# Side-chain choices in a minibinder for a PurC-like domain

Target, a purine catabolism PurC-like domain-containing protein from Mediterraneibacter: MKYTVKDLLESKQFPEMKLISGESELDREIKGARILEVPNMELFLSGGEILLTSLRTYENVEYQEFLEHLEGISKKHISAFVVREDQKTELQRSYLTILLEYAKSHQIPVIEIPKTMHYWGIIKHVLTCIYDMETAKLTYFKTTHDSLGGGVALLIS

Starting minibinder, 94 residues: MSEEKRREYSKNTAEYAELLLMQFEVFVRENPDADDETLLDKAKKLFYSAIELMIVNDMGDDADEYMELAKKLESAEEVIETLEEMKEEYRRRA

This is the structural model for those sequences.
Amino acid sequence: MKYTVKDLLESKQFPEMKLISGESELDREIKGARILEVPNMELFLSGGEILLTSLRTYENVEYQEFLEHLEGISKKHISAFVVREDQKTELQRSYLTILLEYAKSHQIPVIEIPKTMHYWGIIKHVLTCIYDMETAKLTYFKTTHDSLGGGVALLIS
Amino acid sequence: MSEEKRREYSKNTAEYAELLLMQFEVFVRENPDADDETLLDKAKKLFYSAIELMIVNDMGDDADEYMELAKKLESAEEVIETLEEMKEEYRRRA
Repeated sequence: MKYTVKDLLESKQFPEMKLISGESELDREIKGARILEVPNMELFLSGGEILLTSLRTYENVEYQEFLEHLEGISKKHISAFVVREDQKTELQRSYLTILLEYAKSHQIPVIEIPKTMHYWGIIKHVLTCIYDMETAKLTYFKTTHDSLGGGVALLIS
Repeated sequence: MSEEKRREYSKNTAEYAELLLMQFEVFVRENPDADDETLLDKAKKLFYSAIELMIVNDMGDDADEYMELAKKLESAEEVIETLEEMKEEYRRRA
């Protein structure tokens, strides 16, 4: 069982989420969630994330550099853009238009959320849902980790 | 920033750190043959995600401190121990 973009959109927790494009790609697995509001954080993408952003980090980024960032994000095989409607400048609005066109041409779903919706609520819900699908494993891991004091660290070394 | 908002952001940071630790455990389980470099890379990516939440929540001084610390972490074990310490610290502040 995998948590997908479709599962997120069908959640009753976020009735204001609106799919803008990419309806053929709703079976994409979501493996994580990440905020994209700080420069160059896209370099840390692992793949399968939803990216939450208002594009405010790009307010001082030149057009060509912005396109290079979108290219880099696309190569990381993210699961969806989640764009908050909070563009404060004409540049941000123009970059949103470019992102929407880019995502459509690369078959990346785009979800829109209102400016009043907080990122943390979405991140918590998504990550909790992913781990609830493995509830027995998550419960065992949490109990063992707390009891063993760093059992994960032993597995790493 | 008000004391109430500071406590809320601390709680959110601690909860995020816990979820990121769980995400790392899933990664290790799914990649039993991952080498040390791969584990370090994954652990750091998760650690930077916690820092980004701090920045968005106007905890920039804390974020700067953790960013400098991240440069010194040389193993996945060190990163995960630091993320665990972050979880406990912000639980205390909440």

The site had two parts. Binder helix 1 lay along a helical surface bearing target Trp120, Lys124, Leu127, Tyr131 and Glu134. Binder helix 2 covered target Arg34 and Ile35 on a strand, Glu37 and Val38 in a loop, and Met41 and Phe44 in a helix.

All structures and outcomes here came from computational prediction, not from an assay. Each variant was built on and compared with the current lead, initially the starting design.

## 1. Leu19Trp and Tyr48Trp

Binder Leu19 rested on target Leu127, and binder Tyr48 on target Phe44. The pair was predicted to be damaging and was dropped. The binder shifted, its Trp19 spreading over target Trp120, Leu127 and Thr128 and its Trp48 meeting target Val38 instead of Phe44. The added bulk may have disturbed the fit.

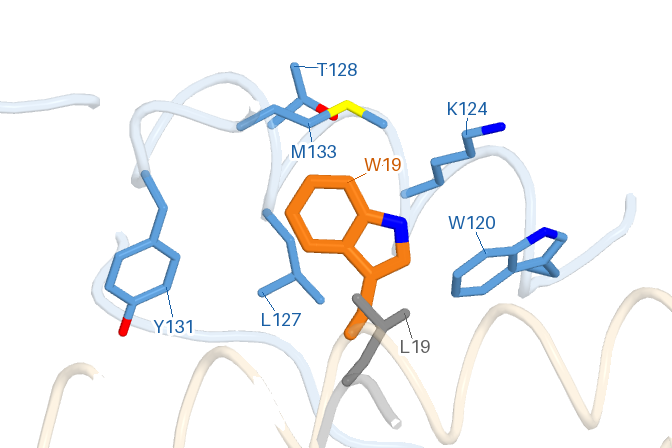
Leu19Trp near target Trp120, Leu127 and Thr128, with the old side chain gray, the new one orange and target residues blue. These views use one predicted model apiece and draw its polar contacts as dashes; the description keeps to bonds found in a majority of the models.

## 2. Arg29Ile and Lys45Glu

Binder Arg29 grazed target Phe141. Binder Lys45 touched target Phe44, hydrogen-bonded with Arg34 and Leu45, and lay near Lys76. Predicted binding was essentially unchanged, so the lead stayed. Binder Ile29 reached target Leu138, while binder Glu45 hydrogen-bonded to target Ser46 but approached target Glu49, perhaps trading one repulsion for another.

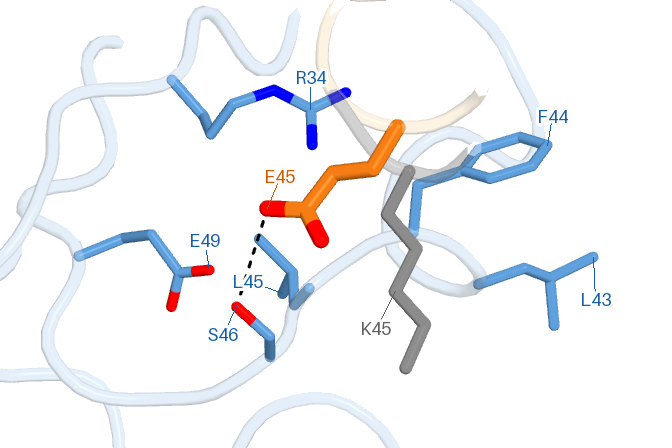
Lys45Glu with target Phe44, Ser46 and Glu49.

## 3. Leu53Ile

Binder Leu53, in helix 2, sat against target Trp120. The substitution was expected to hurt and was not kept. The pose moved, and the isoleucine only brushed target Ile35, Trp120 and Ile123. Since the two residues are isomers, shape probably mattered: isoleucine branches closer to the backbone.

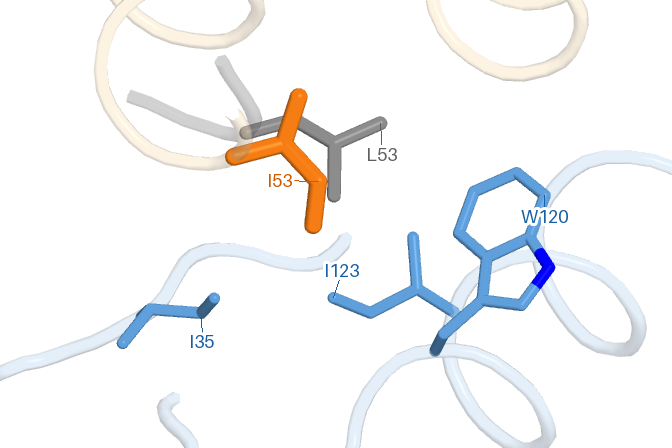
Leu53Ile with target Ile35, Trp120 and Ile123.

## 4. Tyr48Arg and Glu52Met

Binder Tyr48 leaned on target Phe44. Binder Glu52 formed a salt bridge with target Arg34, hydrogen-bonded to the Glu37 backbone, and touched Ile35, Val38 and Met41. This variant came out far behind in the prediction and was discarded. No reliable complex emerged. Losing the salt bridge or bringing a positive charge near target Arg34 could each have contributed.

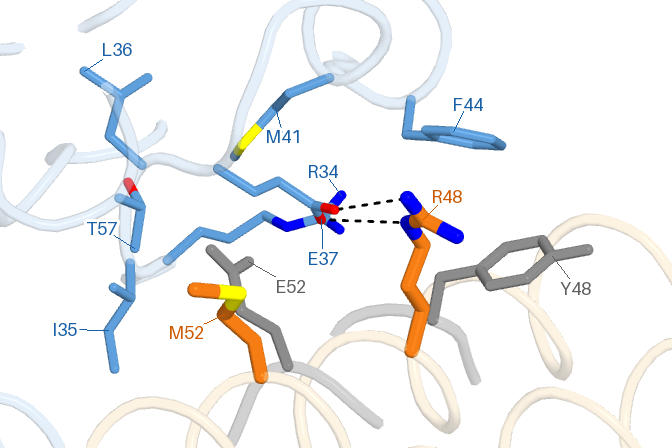
Glu52Met and Tyr48Arg with target Arg34, Ile35 and Phe44.

## 5. Glu52Trp and Glu77Arg

Binder Glu52 paired with target Arg34, whereas binder Glu77, in helix 4, had no consistent partner. Predicted binding was much weaker, and the lead stood. The binder could not be placed with confidence. Position 52 was the likelier cause, since tryptophan is bulky and cannot form a salt bridge.

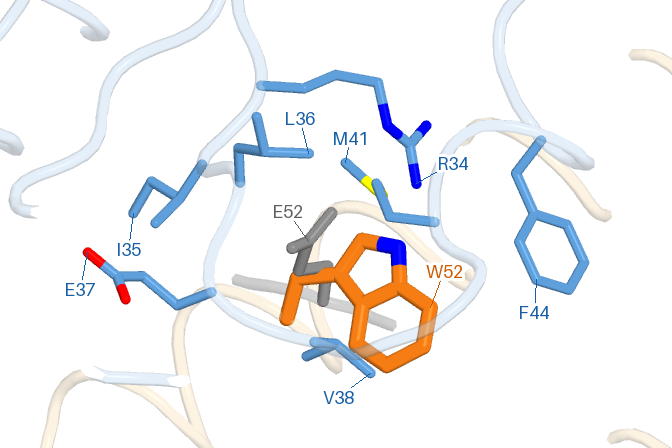
Glu52Trp with target Arg34, Ile35 and Val38.

## 6. Glu30Lys

Binder Glu30, in helix 1, lay close to the equally negative target Glu134. The charge reversal was predicted to be advantageous and became the current lead. The lysine lay against target Glu134 and formed a salt bridge, apparently turning repulsion into attraction.

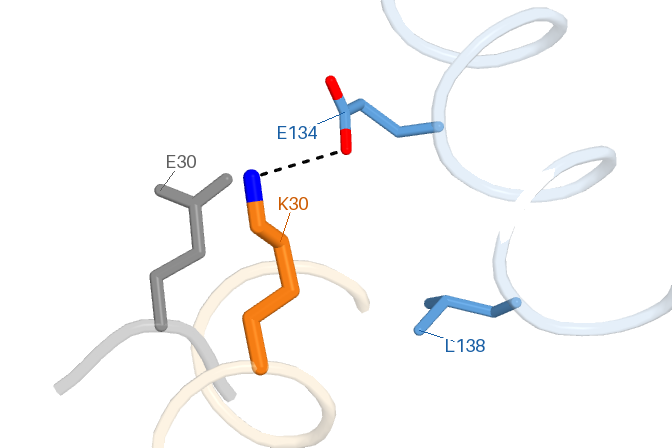
Glu30Lys with target Glu134 and Leu138.

## 7. Gln23Leu and Glu25Gln

Binder Gln23 contacted target Leu127, and binder Glu25 skimmed target Tyr131. The variant came out ahead in the prediction, and both substitutions were carried forward. In a shifted pose, binder Leu23 met target Tyr131, while binder Gln25 reached target Thr139, Tyr140 and Thr143. Helix 1 also gained contacts with target Met133 and Ala136. Leucine plausibly suited the aromatic ring, though either substitution could have supplied the gain.

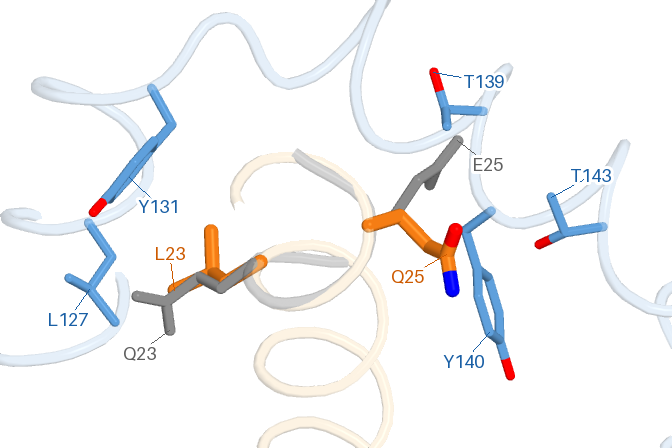
Glu25Gln and Gln23Leu with target Tyr131, Thr139 and Tyr140, the old binder laid onto the new pose.

## 8. Leu23Ala

Binder Leu23 lay against target Tyr131. Shortening it was expected to hurt badly, so leucine stayed. Alanine still touched the tyrosine, but the binder moved, losing contacts with target Met133, Ala136 and Tyr140 while regaining others. A methyl group probably offered too little nonpolar surface.

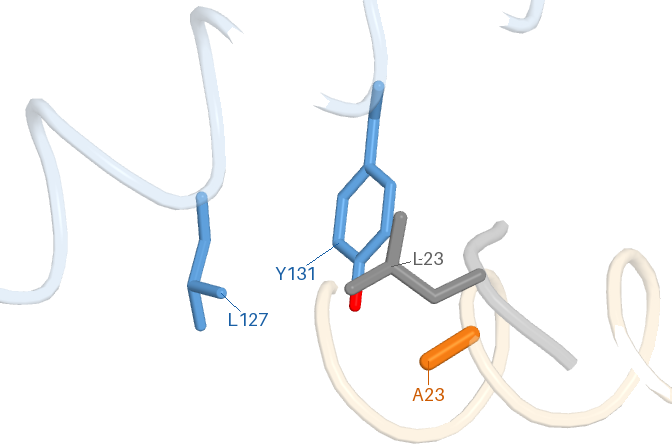
Leu23Ala with target Leu127 and Tyr131.

## 9. Glu85Leu

Binder Glu85, in helix 4, had no lasting contact with the target. The substitution was predicted to be tolerated but was not adopted. Leucine found no steady partner either, as might be expected away from the interface.

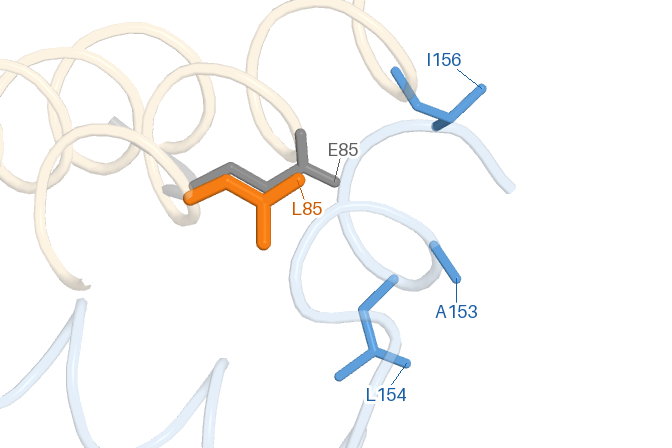
Glu85Leu with target Ala153, Leu154 and Ile156.

## 10. Arg29Ala and Ser49Gly

In the current lead, binder Arg29 only brushed target Thr135, and binder Ser49 hydrogen-bonded to target Arg34. Predicted binding was much stronger, and this variant took the lead. Binder Ala29 settled on target Leu138, while binder Gly49 kept only a faint contact with target Arg34.

Helix 1 shifted away from target Met133, Ala136 and Tyr140. Binder Tyr16 and Met22 returned to target Leu127 and Tyr131, respectively, and binder Glu15 gained a hydrogen bond to target Trp120. Smaller side chains may have allowed closer seating, but neither substitution was tested alone.

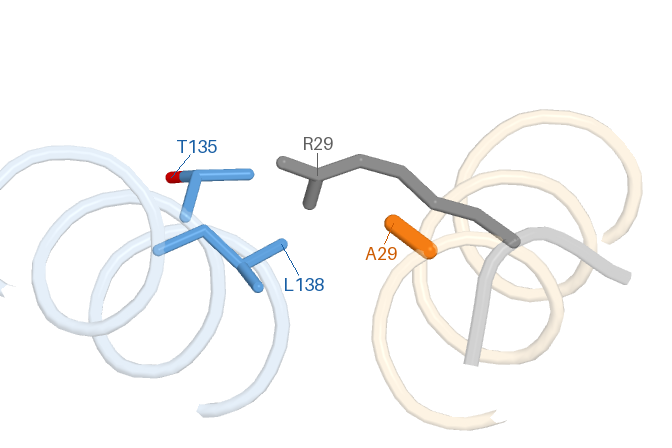
Arg29Ala with target Thr135 and Leu138.

## 11. Leu19Val and Lys30Pro

Binder Leu19 contacted target Leu127, and binder Lys30 paired with target Glu134. The variant fell far behind in the prediction and was set aside. In the altered pose, binder Val19 made only glancing contacts and binder Pro30 no steady ones. Shorter reach, the lost salt bridge and proline's tendency to disrupt helices were all plausible causes.

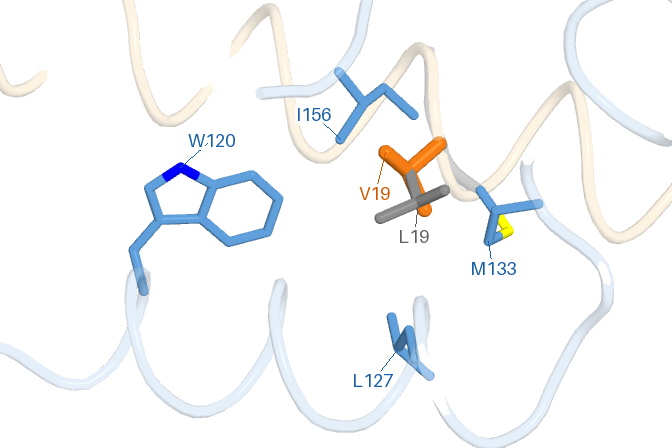
Leu19Val with target Trp120, Leu127 and Met133, the old binder laid onto the new pose.

## 12. Asn12Leu and Glu15Tyr

Binder Asn12 and Glu15 both hydrogen-bonded to target Trp120, and Glu15 also formed a salt bridge with target Lys124. The pair was predicted to be very damaging and was rejected. Both replacements touched target Trp120, and the tyrosine reached target Tyr140, but the polar bonds vanished and the pose changed. Packing alone apparently could not replace them.

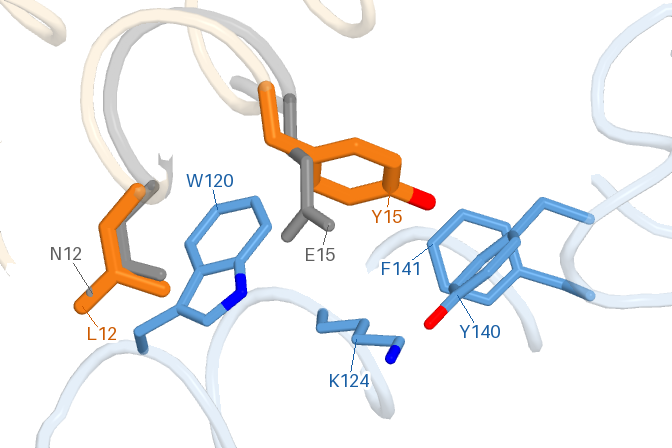
Glu15Tyr and Asn12Leu with target Trp120, Lys124 and Tyr140.

## 13. Glu15Val and Glu52Gln

Binder Glu15 and Glu52 made salt bridges with target Lys124 and Arg34, respectively. Predicted binding was weaker, leaving the lead unchanged. Binder Val15 retained only packing on target Trp120, and binder Gln52 only on target Val38. Glutamine nearly matches glutamate in shape, which suggested a role for charge, although the two losses could not be separated.

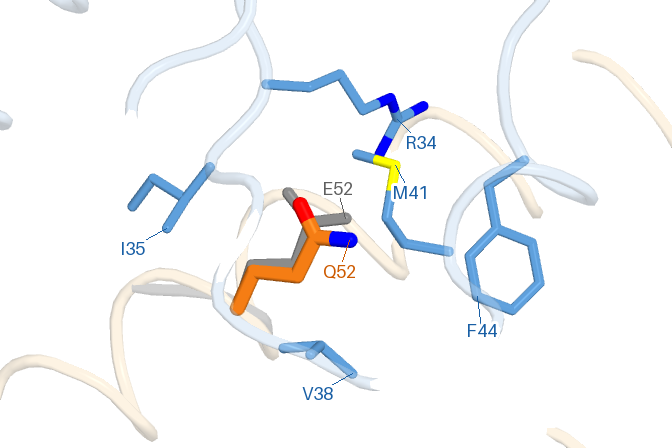
Glu52Gln with target Arg34, Ile35 and Val38.

## 14. Glu15Pro and Glu52Tyr

Besides their salt bridges, binder Glu15 hydrogen-bonded to target Trp120 and binder Glu52 to the target's Ile35 backbone. These substitutions were expected to hurt severely and were not retained. The prediction gave no dependable binding arrangement. Both charges were gone, and proline may also have distorted helix 1.

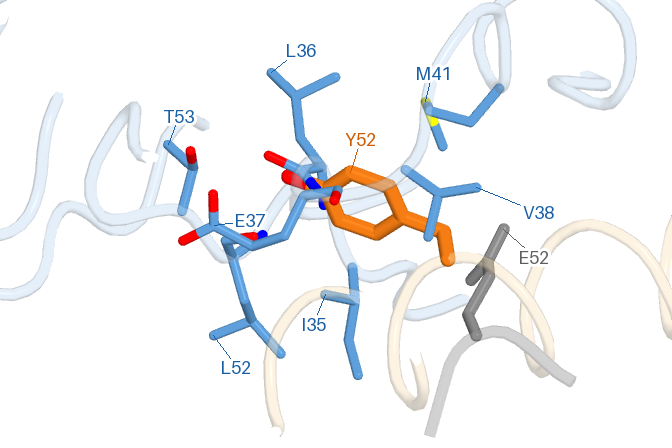
Glu52Tyr with target Ile35, Glu37 and Val38, the variant laid onto the earlier design's pose.

## 15. Asn12Glu and Tyr48Trp

Binder Asn12 hydrogen-bonded to target Trp120, and binder Tyr48 rested on target Phe44. The variant came out about level in the prediction, so the lead remained. Both replacements kept their packing partners, though the hydrogen bond disappeared. That bond thus seemed dispensable. The result also pointed toward binder Trp19 as the problem in variant 1, although the background differed.

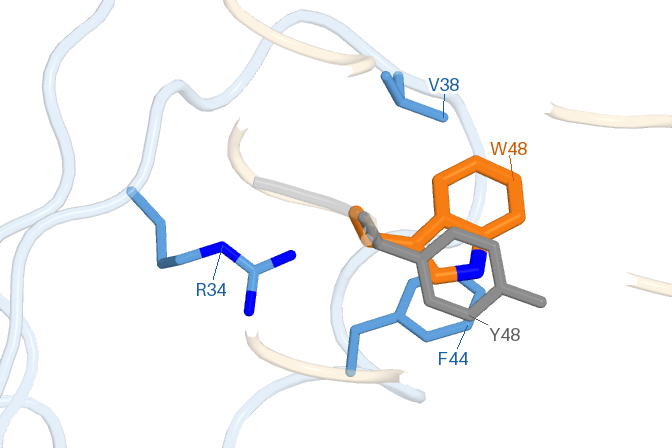
Tyr48Trp with target Arg34, Val38 and Phe44.

## 16. Leu19Asn

Binder Leu19, midway along helix 1, sat on target Leu127. The substitution was predicted to be strongly damaging and was discarded. Asparagine still touched target Leu127, so the contacts alone did not explain the loss. Burying a polar amide against a nonpolar surface was probably costly, and asparagine also favors helices less than leucine does.

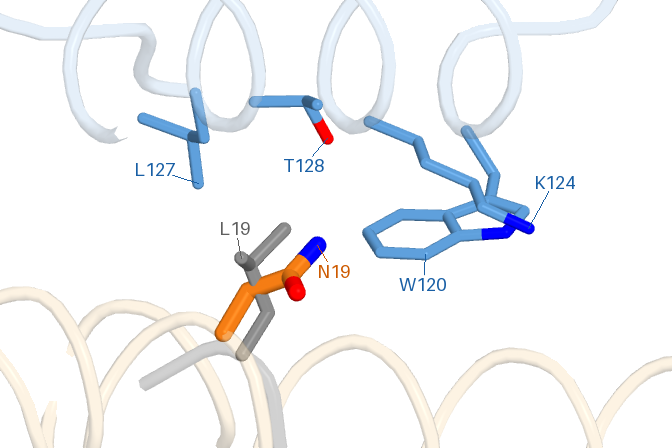
Leu19Asn with target Trp120, Lys124 and Leu127.

## The final design

The best design was variant 10, carrying Gln23Leu, Glu25Gln, Arg29Ala, Glu30Lys and Ser49Gly. Its interface was modelled confidently, and its predicted binding was far stronger than that of the start.

Final sequence: MSEEKRREYSKNTAEYAELLLMLFQVFVAKNPDADDETLLDKAKKLFYGAIELMIVNDMGDDADEYMELAKKLESAEEVIETLEEMKEEYRRRA

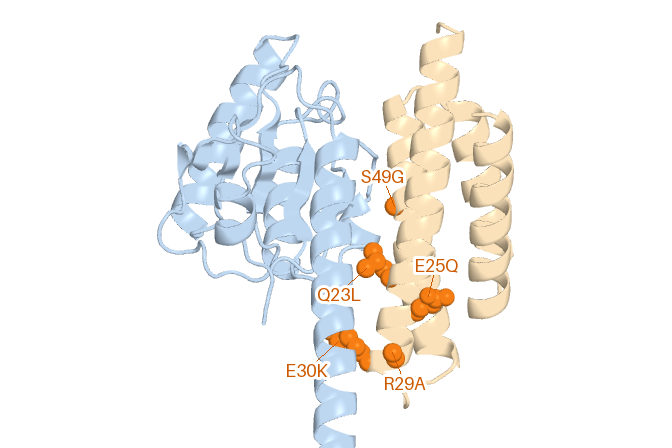
The final complex, with the target pale blue, the binder pale orange and side chains that differ from the start as orange spheres.

## What this target wants from a binder

The predictions favored a nonpolar core, with binder leucines at 19, 23 and 53 against target Leu127, Tyr131, Ile35 and Trp120. Single substitutions showed that polarity at 19, truncation at 23 and an earlier branch at 53 each weakened predicted binding. Binder position 48 accepted either tyrosine or tryptophan against target Phe44.

Around that core, they favored complementary charges: binder Lys30 for target Glu134, Glu15 for target Lys124, and Glu52 for target Arg34. Only the lysine was tested alone, but every variant lacking either glutamate came out behind. Small residues at binder positions 29 and 49 were favored as a pair.

The predictions argued against an acid facing target Glu134 and against neutral replacements for the bridging glutamates. Less directly, they also disfavored tryptophan or valine at binder position 19 and proline in helix 1.